# A nanobody against a Bacteroidales DUF3791 protein

An arginine on one of the target's helices sits amid the binding site, where the starting nanobody meets it with both CDR1 and CDR3. The target is a DUF3791 domain-containing protein from Bacteroidales, and the surrounding surface mixes basic, aromatic and aliphatic side chains.

Target sequence: MNSDILRDKAEYLMSLISHFAERNGLSVPQAYRYVKRYGGICLVDEHYDIMHTLSFTDALGSMTMYMKRQGGAVG

Starting nanobody: QVQLQESGGGLVQAGGSLRLSCTTSGRTDSIDIVSWFRQAPGEEREFVGAIFLELGGTDYADSVKGRFTISRDNAKNTFYLQMNSLKTEDTAVYYCAADLEDGTNPLSDPDYWGQGTQVTVSS

The two are predicted to dock like this:
């Protein structure tokens, strides 16, 4: 896998997690653990090509809704 | 389990630099996140930044972006907080904290904390 793509994906995930934390009054470590627990990391990993073309607000909303369907209560 | 020890705090002039260290021991192969927090007297503890070991990458609070950098010693269980362009409002006790891969409550505070190290920035 191309190292530029891996770096871009990781930065994208970090931005989503950071904003999820801010939006929901969580620390960034809390948000990371939550996003990981409820499938958000896997979602972004599998669908990166599509997700990063959306507005950031839409991508964050989609991830939040997906995690709720996986059993999460935040957002 | 995991033990954390901060070092490197002290007195520094505004505009100066300081590097804090966080040495980890115990079940260090289970650590997934190392983070830095700070707390000024009479204030709530504030997130400063974190390094995400499995995901890769770092993140920082807006108040320190561009000035603070977290790094890891590849050969050791030591993490650094490099603080540049320090301001008087950076004065606080700085803590490192760690979260393990196998935590069960993602919304809890970090599981393991150091004792804290005082950073004082004088004008």
């Amino acid at each position: 896998m191309n190292s530029d793509i891996l770096r871009d994906k990781a930065e994208y995930l970090m931005s989503l997690i950071s904003h999820f934390a801010e939006r929901n009054g969580l620390s960034v470590p809390q948000a990371y653990r939550y996003v990981k627990r409820y499938g958000g990391i896997c979602l972004v990993d599998e669908h990166y090509d599509i997700m990063h073309t959306l507005s950031f607000t839409d991508a964050l909303g989609s991830m939040t809704m997906y995690m709720k369907r996986q059993g999460g209560a935040v957002g | 389990q995991v033990q954390l020890q901060e070092s490197g705090g002290g007195l520094v002039q505004a505009g100066g630099s300081l590097r804090l260290s966080c040495t980890t021991s115990g079940r260090t192969d289970s650590i997934d996140i190392v983070s830095w927090f700070r707390q000024a007297p009479g204030e709530e503890r504030e997130f400063v930044g974190a390094i995400f070991l499995e995901l890769g990458g770092t993140d920082y609070a807006d108040s320190v972006k561009g000035r603070f950098t977290i790094s890891r010693d590849n050969a050791k269980n030591t993490f650094y907080l490099q603080m540049n362009s320090l301001k008087t409002e950076d004065t606080a006790v700085y803590y490192c904290a760690a979260d393990l891969e196998d935590g069960t409550n993602p919304l809890s505070d970090p599981d393991y904390w150091g004792q804290g190290t005082q950073v004082t920035v004088s004008s």

Every structure and binding outcome here comes from prediction, with nothing measured. Numbering is sequential along each chain and follows no antibody scheme. Each round makes replacements in the parent, the best nanobody so far, and is judged against it.

## Round 1: T104Q and P106L

In CDR3, T104 grazes target R37, while P106 rests against target R33, Y34 and R37 and makes a backbone hydrogen bond to R33. The pair is predicted to destabilize the complex and is dropped.

Q104 only brushes R33, and L106 loses both Y34 and the hydrogen bond. Binder D59 also loses its bond to target S18. The damage may centre on position 106, but neither replacement is isolated.

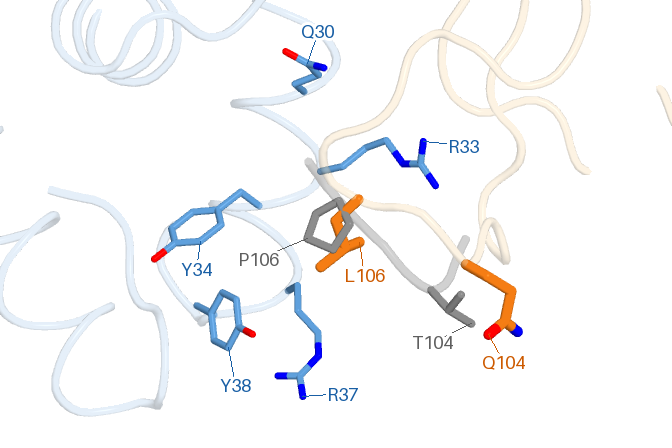
P106L and T104Q, with old side chains gray, new ones orange, and target Q30, R33, Y34, R37 and Y38 blue. The close-ups each come from a single predicted structure, whose polar contacts are dashed; some don't hold up in repeat predictions, and the text doesn't count them.

## Round 2: D59G and P106A

D59 in CDR2 touches target M14 and hydrogen-bonds to S18; P106 lies against the helix carrying R33. Shrinking both is predicted to destabilize the complex, so the parent stays.

G59 hardly reaches M14, and A106 gives up R37 and the bond to R33. Binder S108 loses its backbone bond to target Q30, and binder D62 comes near the like-charged target E22. Any of these could contribute.

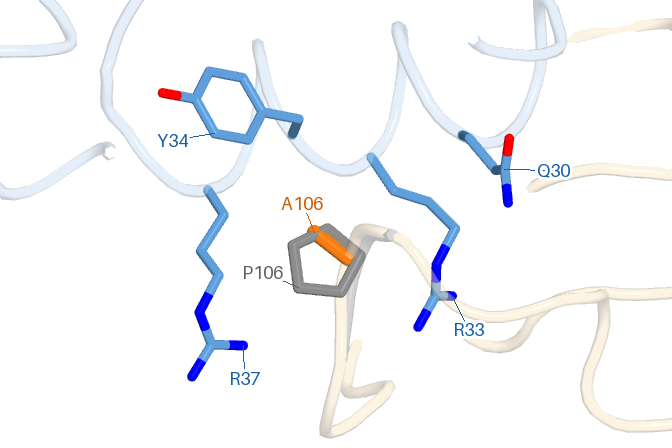
P106A beside target Q30, R33, Y34 and R37.

## Round 3: T58S

T58 in CDR2 makes only glancing contact with target M14. Serine leaves predicted stability about the same and is not kept. It skims M14 just as lightly, so the missing methyl probably does little for the interface.

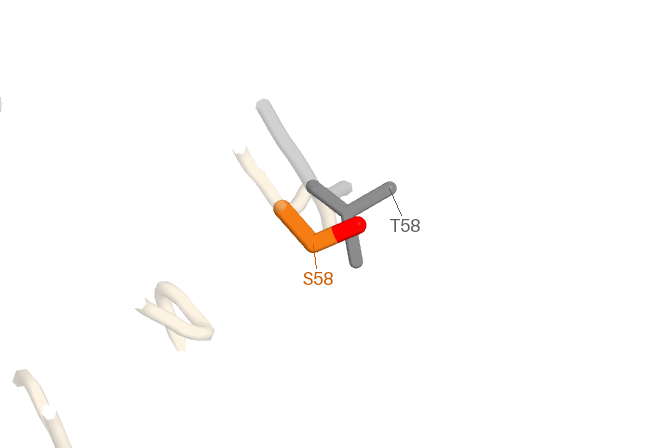
T58S, with no target residue near enough to draw.

## Round 4: P106Y

Tyrosine replaces the proline that meets target R33, Y34 and R37. This is predicted to destabilize the complex, and the proline stays. Y106 reaches all three residues but lacks the backbone bond to R33. I suspect that proline's constrained ring sets a loop shape that tyrosine cannot hold.

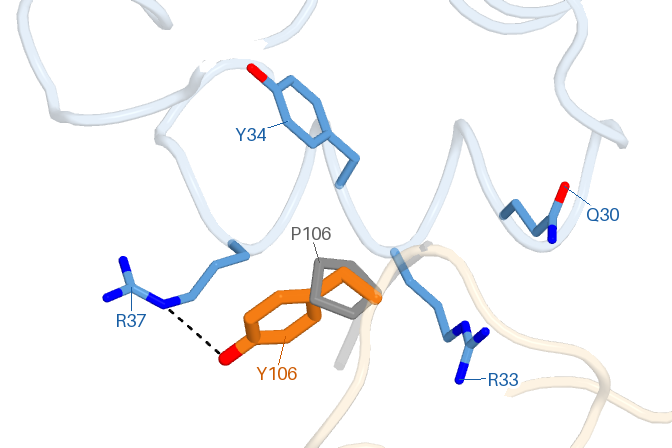
P106Y among target Q30, R33, Y34 and R37.

## Round 5: D99R

D99 in CDR3 lies against target R33 and forms a salt bridge with it. Reversing the charge is predicted to destabilize the complex severely, and is rejected. The model finds no reliable binding arrangement, so there are no new contacts to read. Trading attraction to R33 for repulsion is the likely cause.

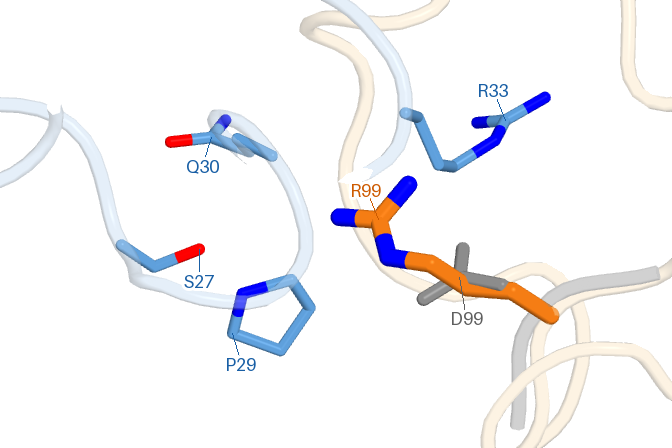
D99R with target S27, P29, Q30 and R33.

## Round 6: E54D and P106W

E54 in CDR2 forms a salt bridge with target K36, and P106 sits against target R33, Y34 and R37. Together the replacements are predicted to destabilize the complex; neither is kept.

D54 preserves the bridge. W106 keeps the backbone bond to R33 but exchanges R37 for target V74, while binder L107 loses target L26. That bond alone is apparently not enough, and the bulky indole may disturb its neighbour.

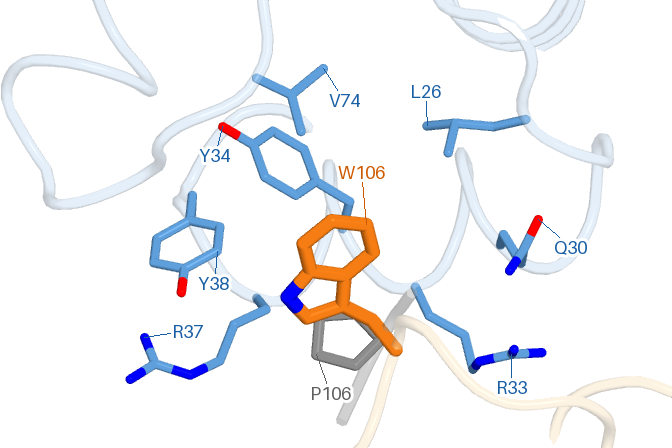
P106W with target residues including L26, R33, Y34, R37 and V74.

## Round 7: G57V

G57 in CDR2 has no consistent contact with the target. Valine is predicted to stabilize the complex, and this design becomes the parent.

V57 settles against target A10 and M14. Covering that nonpolar helical patch seems to outweigh two losses: binder L55's contact with M14, and binder S108's backbone bond to target Q30.

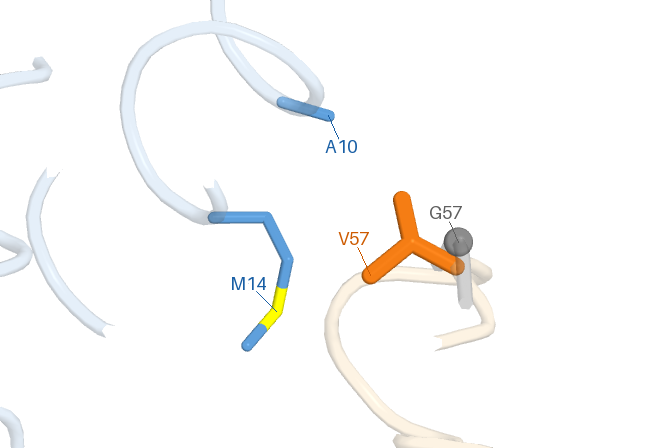
G57V beside target A10 and M14.

## Round 8: L55V and P106Y

L55 in CDR2 spans target L13 and Y32, while P106 touches target R33, Y34 and R37. The combination is predicted to destabilize the complex and is set aside.

The shorter V55 misses L13, and binder D59 leaves target M14. Y106 gains a hydrogen bond to R37 but loses Y34 and the bond to R33. P106Y was already unfavorable alone, so the valine's share is unclear.

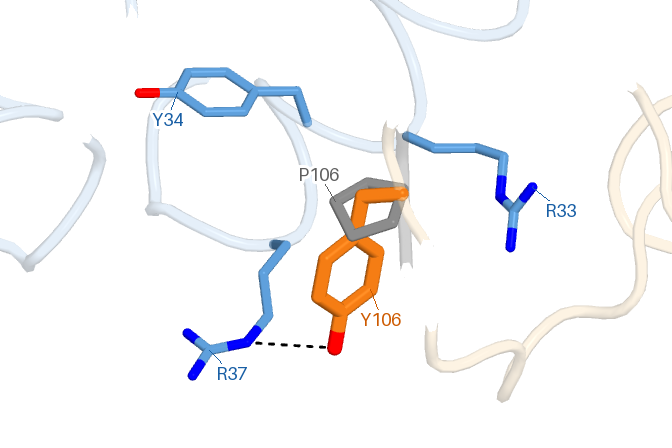
P106Y with target R33, Y34 and R37.

## Round 9: N105D

N105 in CDR3 makes a backbone hydrogen bond to target R33. With aspartate, the complex is predicted to be about as stable as before, and the parent stands. D105 only grazes R33, and binder L55 shifts from target Y32 to M14. No salt bridge forms, which may be why the added charge earns nothing.

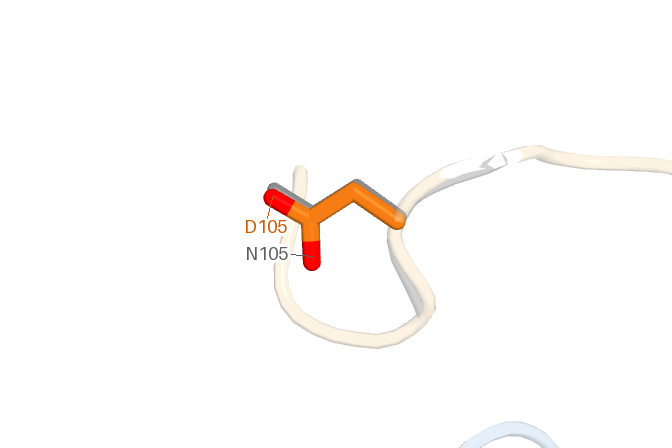
N105D, with no target residue within drawing distance.

## Round 10: D99R

Arginine again replaces the salt-bridge partner of target R33, now in the V57 parent. It is predicted to destabilize the complex and is discarded.

R99 lies against R33, bringing two positive charges together, and binder P106 and S108 both lose their backbone bonds to it. This suggests that D99 both offsets the target arginine's charge and positions it for the rest of CDR3.

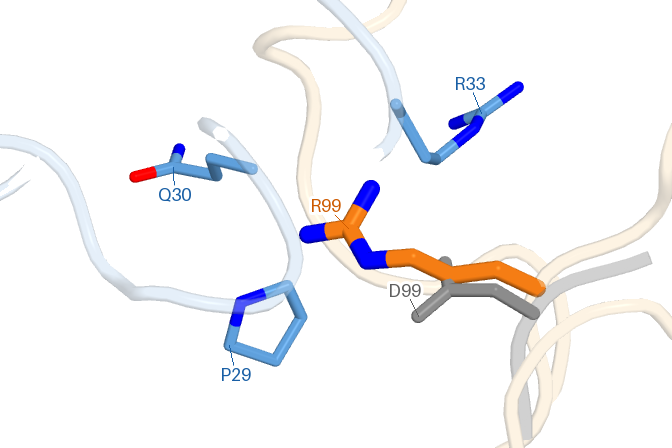
D99R near target P29, Q30 and R33.

## Round 11: D59L

In this parent, D59 leans on target M14. Leucine is predicted to destabilize the complex, so aspartate remains. Yet L59 touches target M14, S18 and V28, and the binder's framework F37 gains target P29. These added contacts do not explain the result.

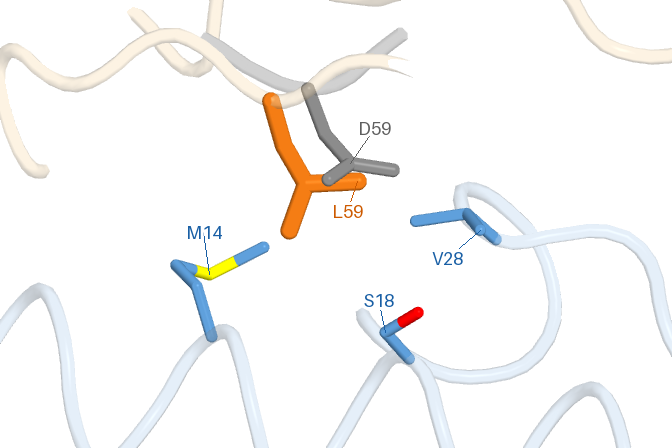
D59L beside target M14, S18 and V28.

## Round 12: L107D

L107 in CDR3 nestles among target L26, Y34 and V74, with a backbone bond to Q30. Aspartate here is predicted to destabilize the complex and is not retained.

D107 keeps the Q30 bond but none of the packing, and binder P106 loses its bond to target R33. A short, charged side chain probably suits this greasy patch poorly, since it covers little and is costly to strip of water.

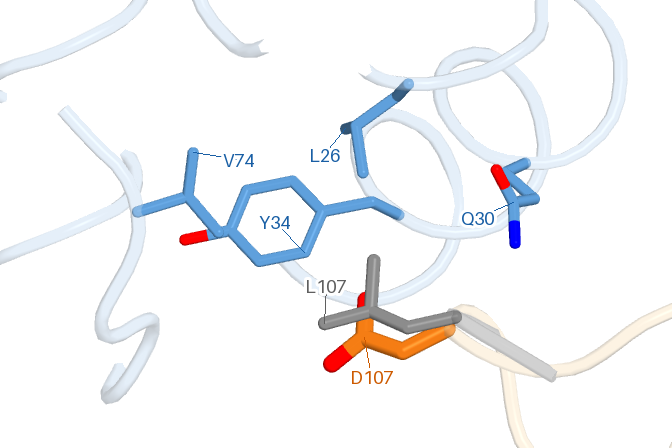
L107D with target L26, Q30, Y34 and V74.

## Round 13: E54Y and L107S

E54 pairs with target K36, and L107 covers target L26, Y34 and V74. Replacing both is predicted to destabilize the complex, leaving the parent in place.

Y54 loses the bridge and just brushes target Y32; S107 retains only the backbone bond to target Q30. Binder S108 regains its own Q30 bond, but target R33 loses its contact with binder I33 and its bond to P106. Lost charge pairing and lost nonpolar contact could both matter.

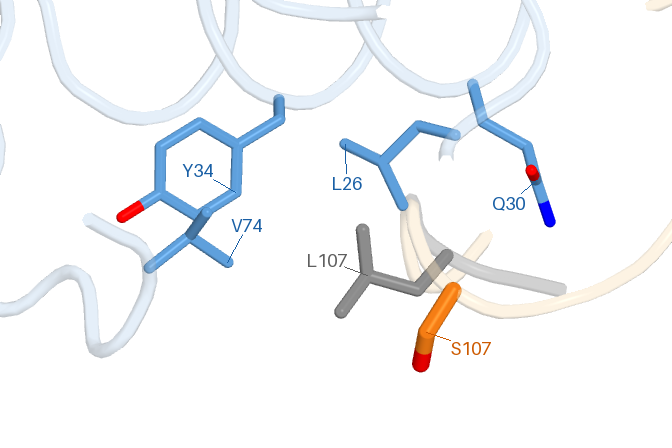
L107S with target L26, Q30, Y34 and V74.

## Round 14: E54H and D109G

E54 bridges to target K36, while D109 in CDR3 skims target Q30 and R33. These replacements are predicted to destabilize the complex and go no further.

H54 makes no lasting contact. R33 gains a backbone bond to G109 and a salt bridge to binder D111, but loses its bonds to binder P106 and S108. Binder L55 trades target Y32 for A10 and M14. Either the missing K36 bridge or these rearrangements could be responsible.

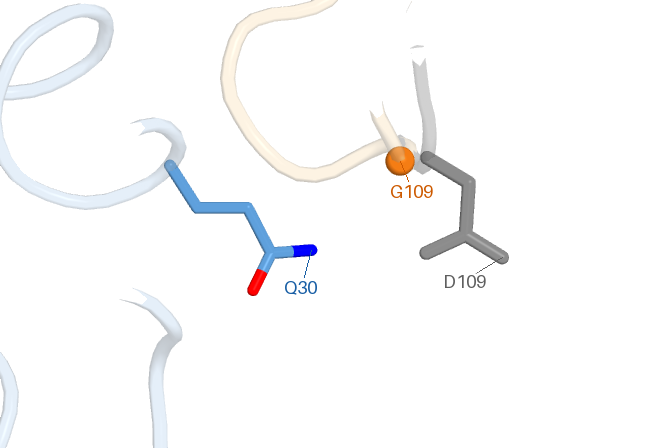
D109G near target Q30.

## Round 15: V57K

V57 covers target A10 and M14. Lysine is predicted to leave stability essentially unchanged, so valine stays.

K57 keeps both contacts and adds target E11, though without a salt bridge. Binder F52 and D59 pick up target P29 and V28, respectively. Lysine's aliphatic stem can plausibly do the valine's job.

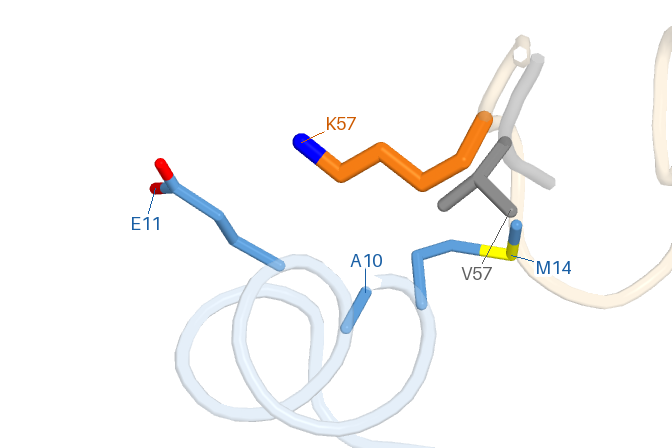
V57K beside target A10, E11 and M14.

## Round 16: E54D

The glutamate paired with target K36 is shortened by one methylene. Predicted stability hardly moves, and the parent keeps E54. D54 still forms the bridge, so charge seems to matter more than length. That points to P106W as the likelier liability in round 6, although the parent then was different.

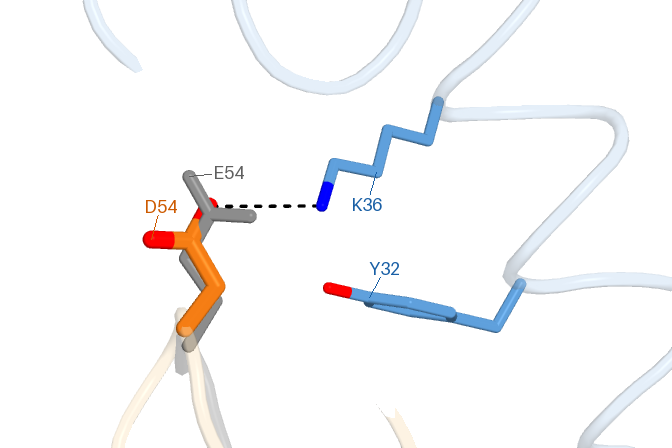
E54D with target Y32 and K36.

## Round 17: S108G and D109P

In CDR3, S108 makes a backbone bond to target R33, and D109 lightly touches target Q30 and R33. The pair is predicted to stabilize the complex, and both enter the parent.

G108 keeps the bond and P109 merely grazes R33, so the contacts offer little explanation. Glycine followed by proline may favor the bound loop shape, but neither can be credited alone.

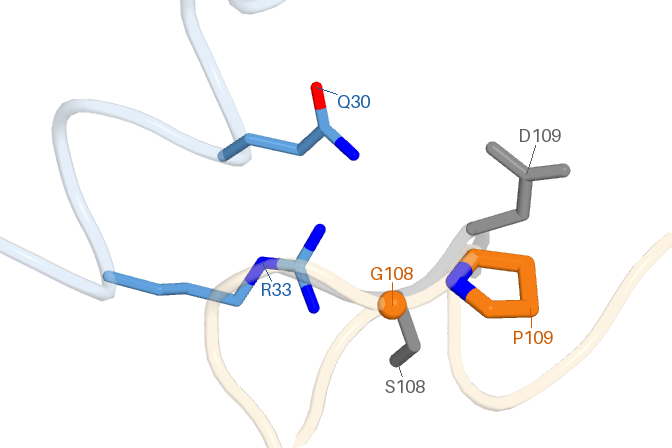
S108G and D109P beside target Q30 and R33.

## Round 18: L55F and G108E

L55 rests on target L13 and Y32, and G108 has the backbone bond to target R33. Enlarging both is predicted to destabilize the complex greatly, and the parent is retained.

E108 keeps its bond, F55 adds target I41, and binder F52 and D59 gain target P29 and V28. However, binder D32 loses its hydrogen bond and packing with target Y32, and binder F47 leaves V28. The phenyl ring may shift the interface, or position 108 may need glycine's freedom beside P109.

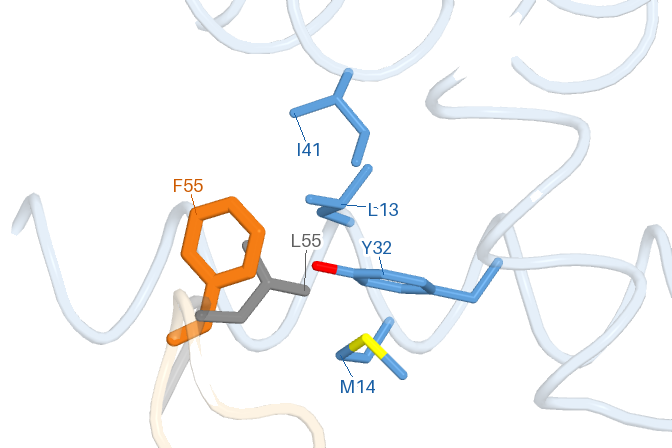
L55F among target L13, M14, Y32 and I41.

## The final design and what the target wants

The best design comes from round 17 and carries G57V, S108G and D109P. Its complex is predicted to be far more stable than the starting one, with moderate confidence in the modelled interface.

Final nanobody: QVQLQESGGGLVQAGGSLRLSCTTSGRTDSIDIVSWFRQAPGEEREFVGAIFLELGVTDYADSVKGRFTISRDNAKNTFYLQMNSLKTEDTAVYYCAADLEDGTNPLGPPDYWGQGTQVTVSS

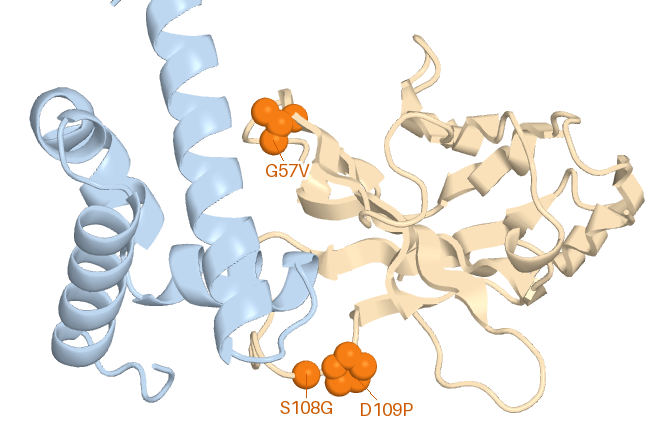
The whole final complex, with the target pale blue, the binder pale orange, and side chains that differ from the start as orange spheres.

The predictions favor a binder that surrounds target R33 with an aspartate at 99 and backbone hydrogen bonds from CDR3. In that loop they prefer proline at 106, glycine and proline together at 108 and 109, and leucine at 107 against target L26, Y34 and V74.

In CDR2 they favor an acid of either length at 54 for target K36, and a side chain with aliphatic surface at 57 over target A10 and M14. D59 fares better than leucine, and L55 is the safest choice, though it was only changed alongside other positions. Binder D32, I33, F47 and F52 cover the area around target V28, P29 and Y32, but were never varied.

The predictions argue against a positive charge at 99, small polar residues at 107, replacing P106, and enlarging 55 and 108 together. Extra contacts alone are no assurance of a more stable modelled complex.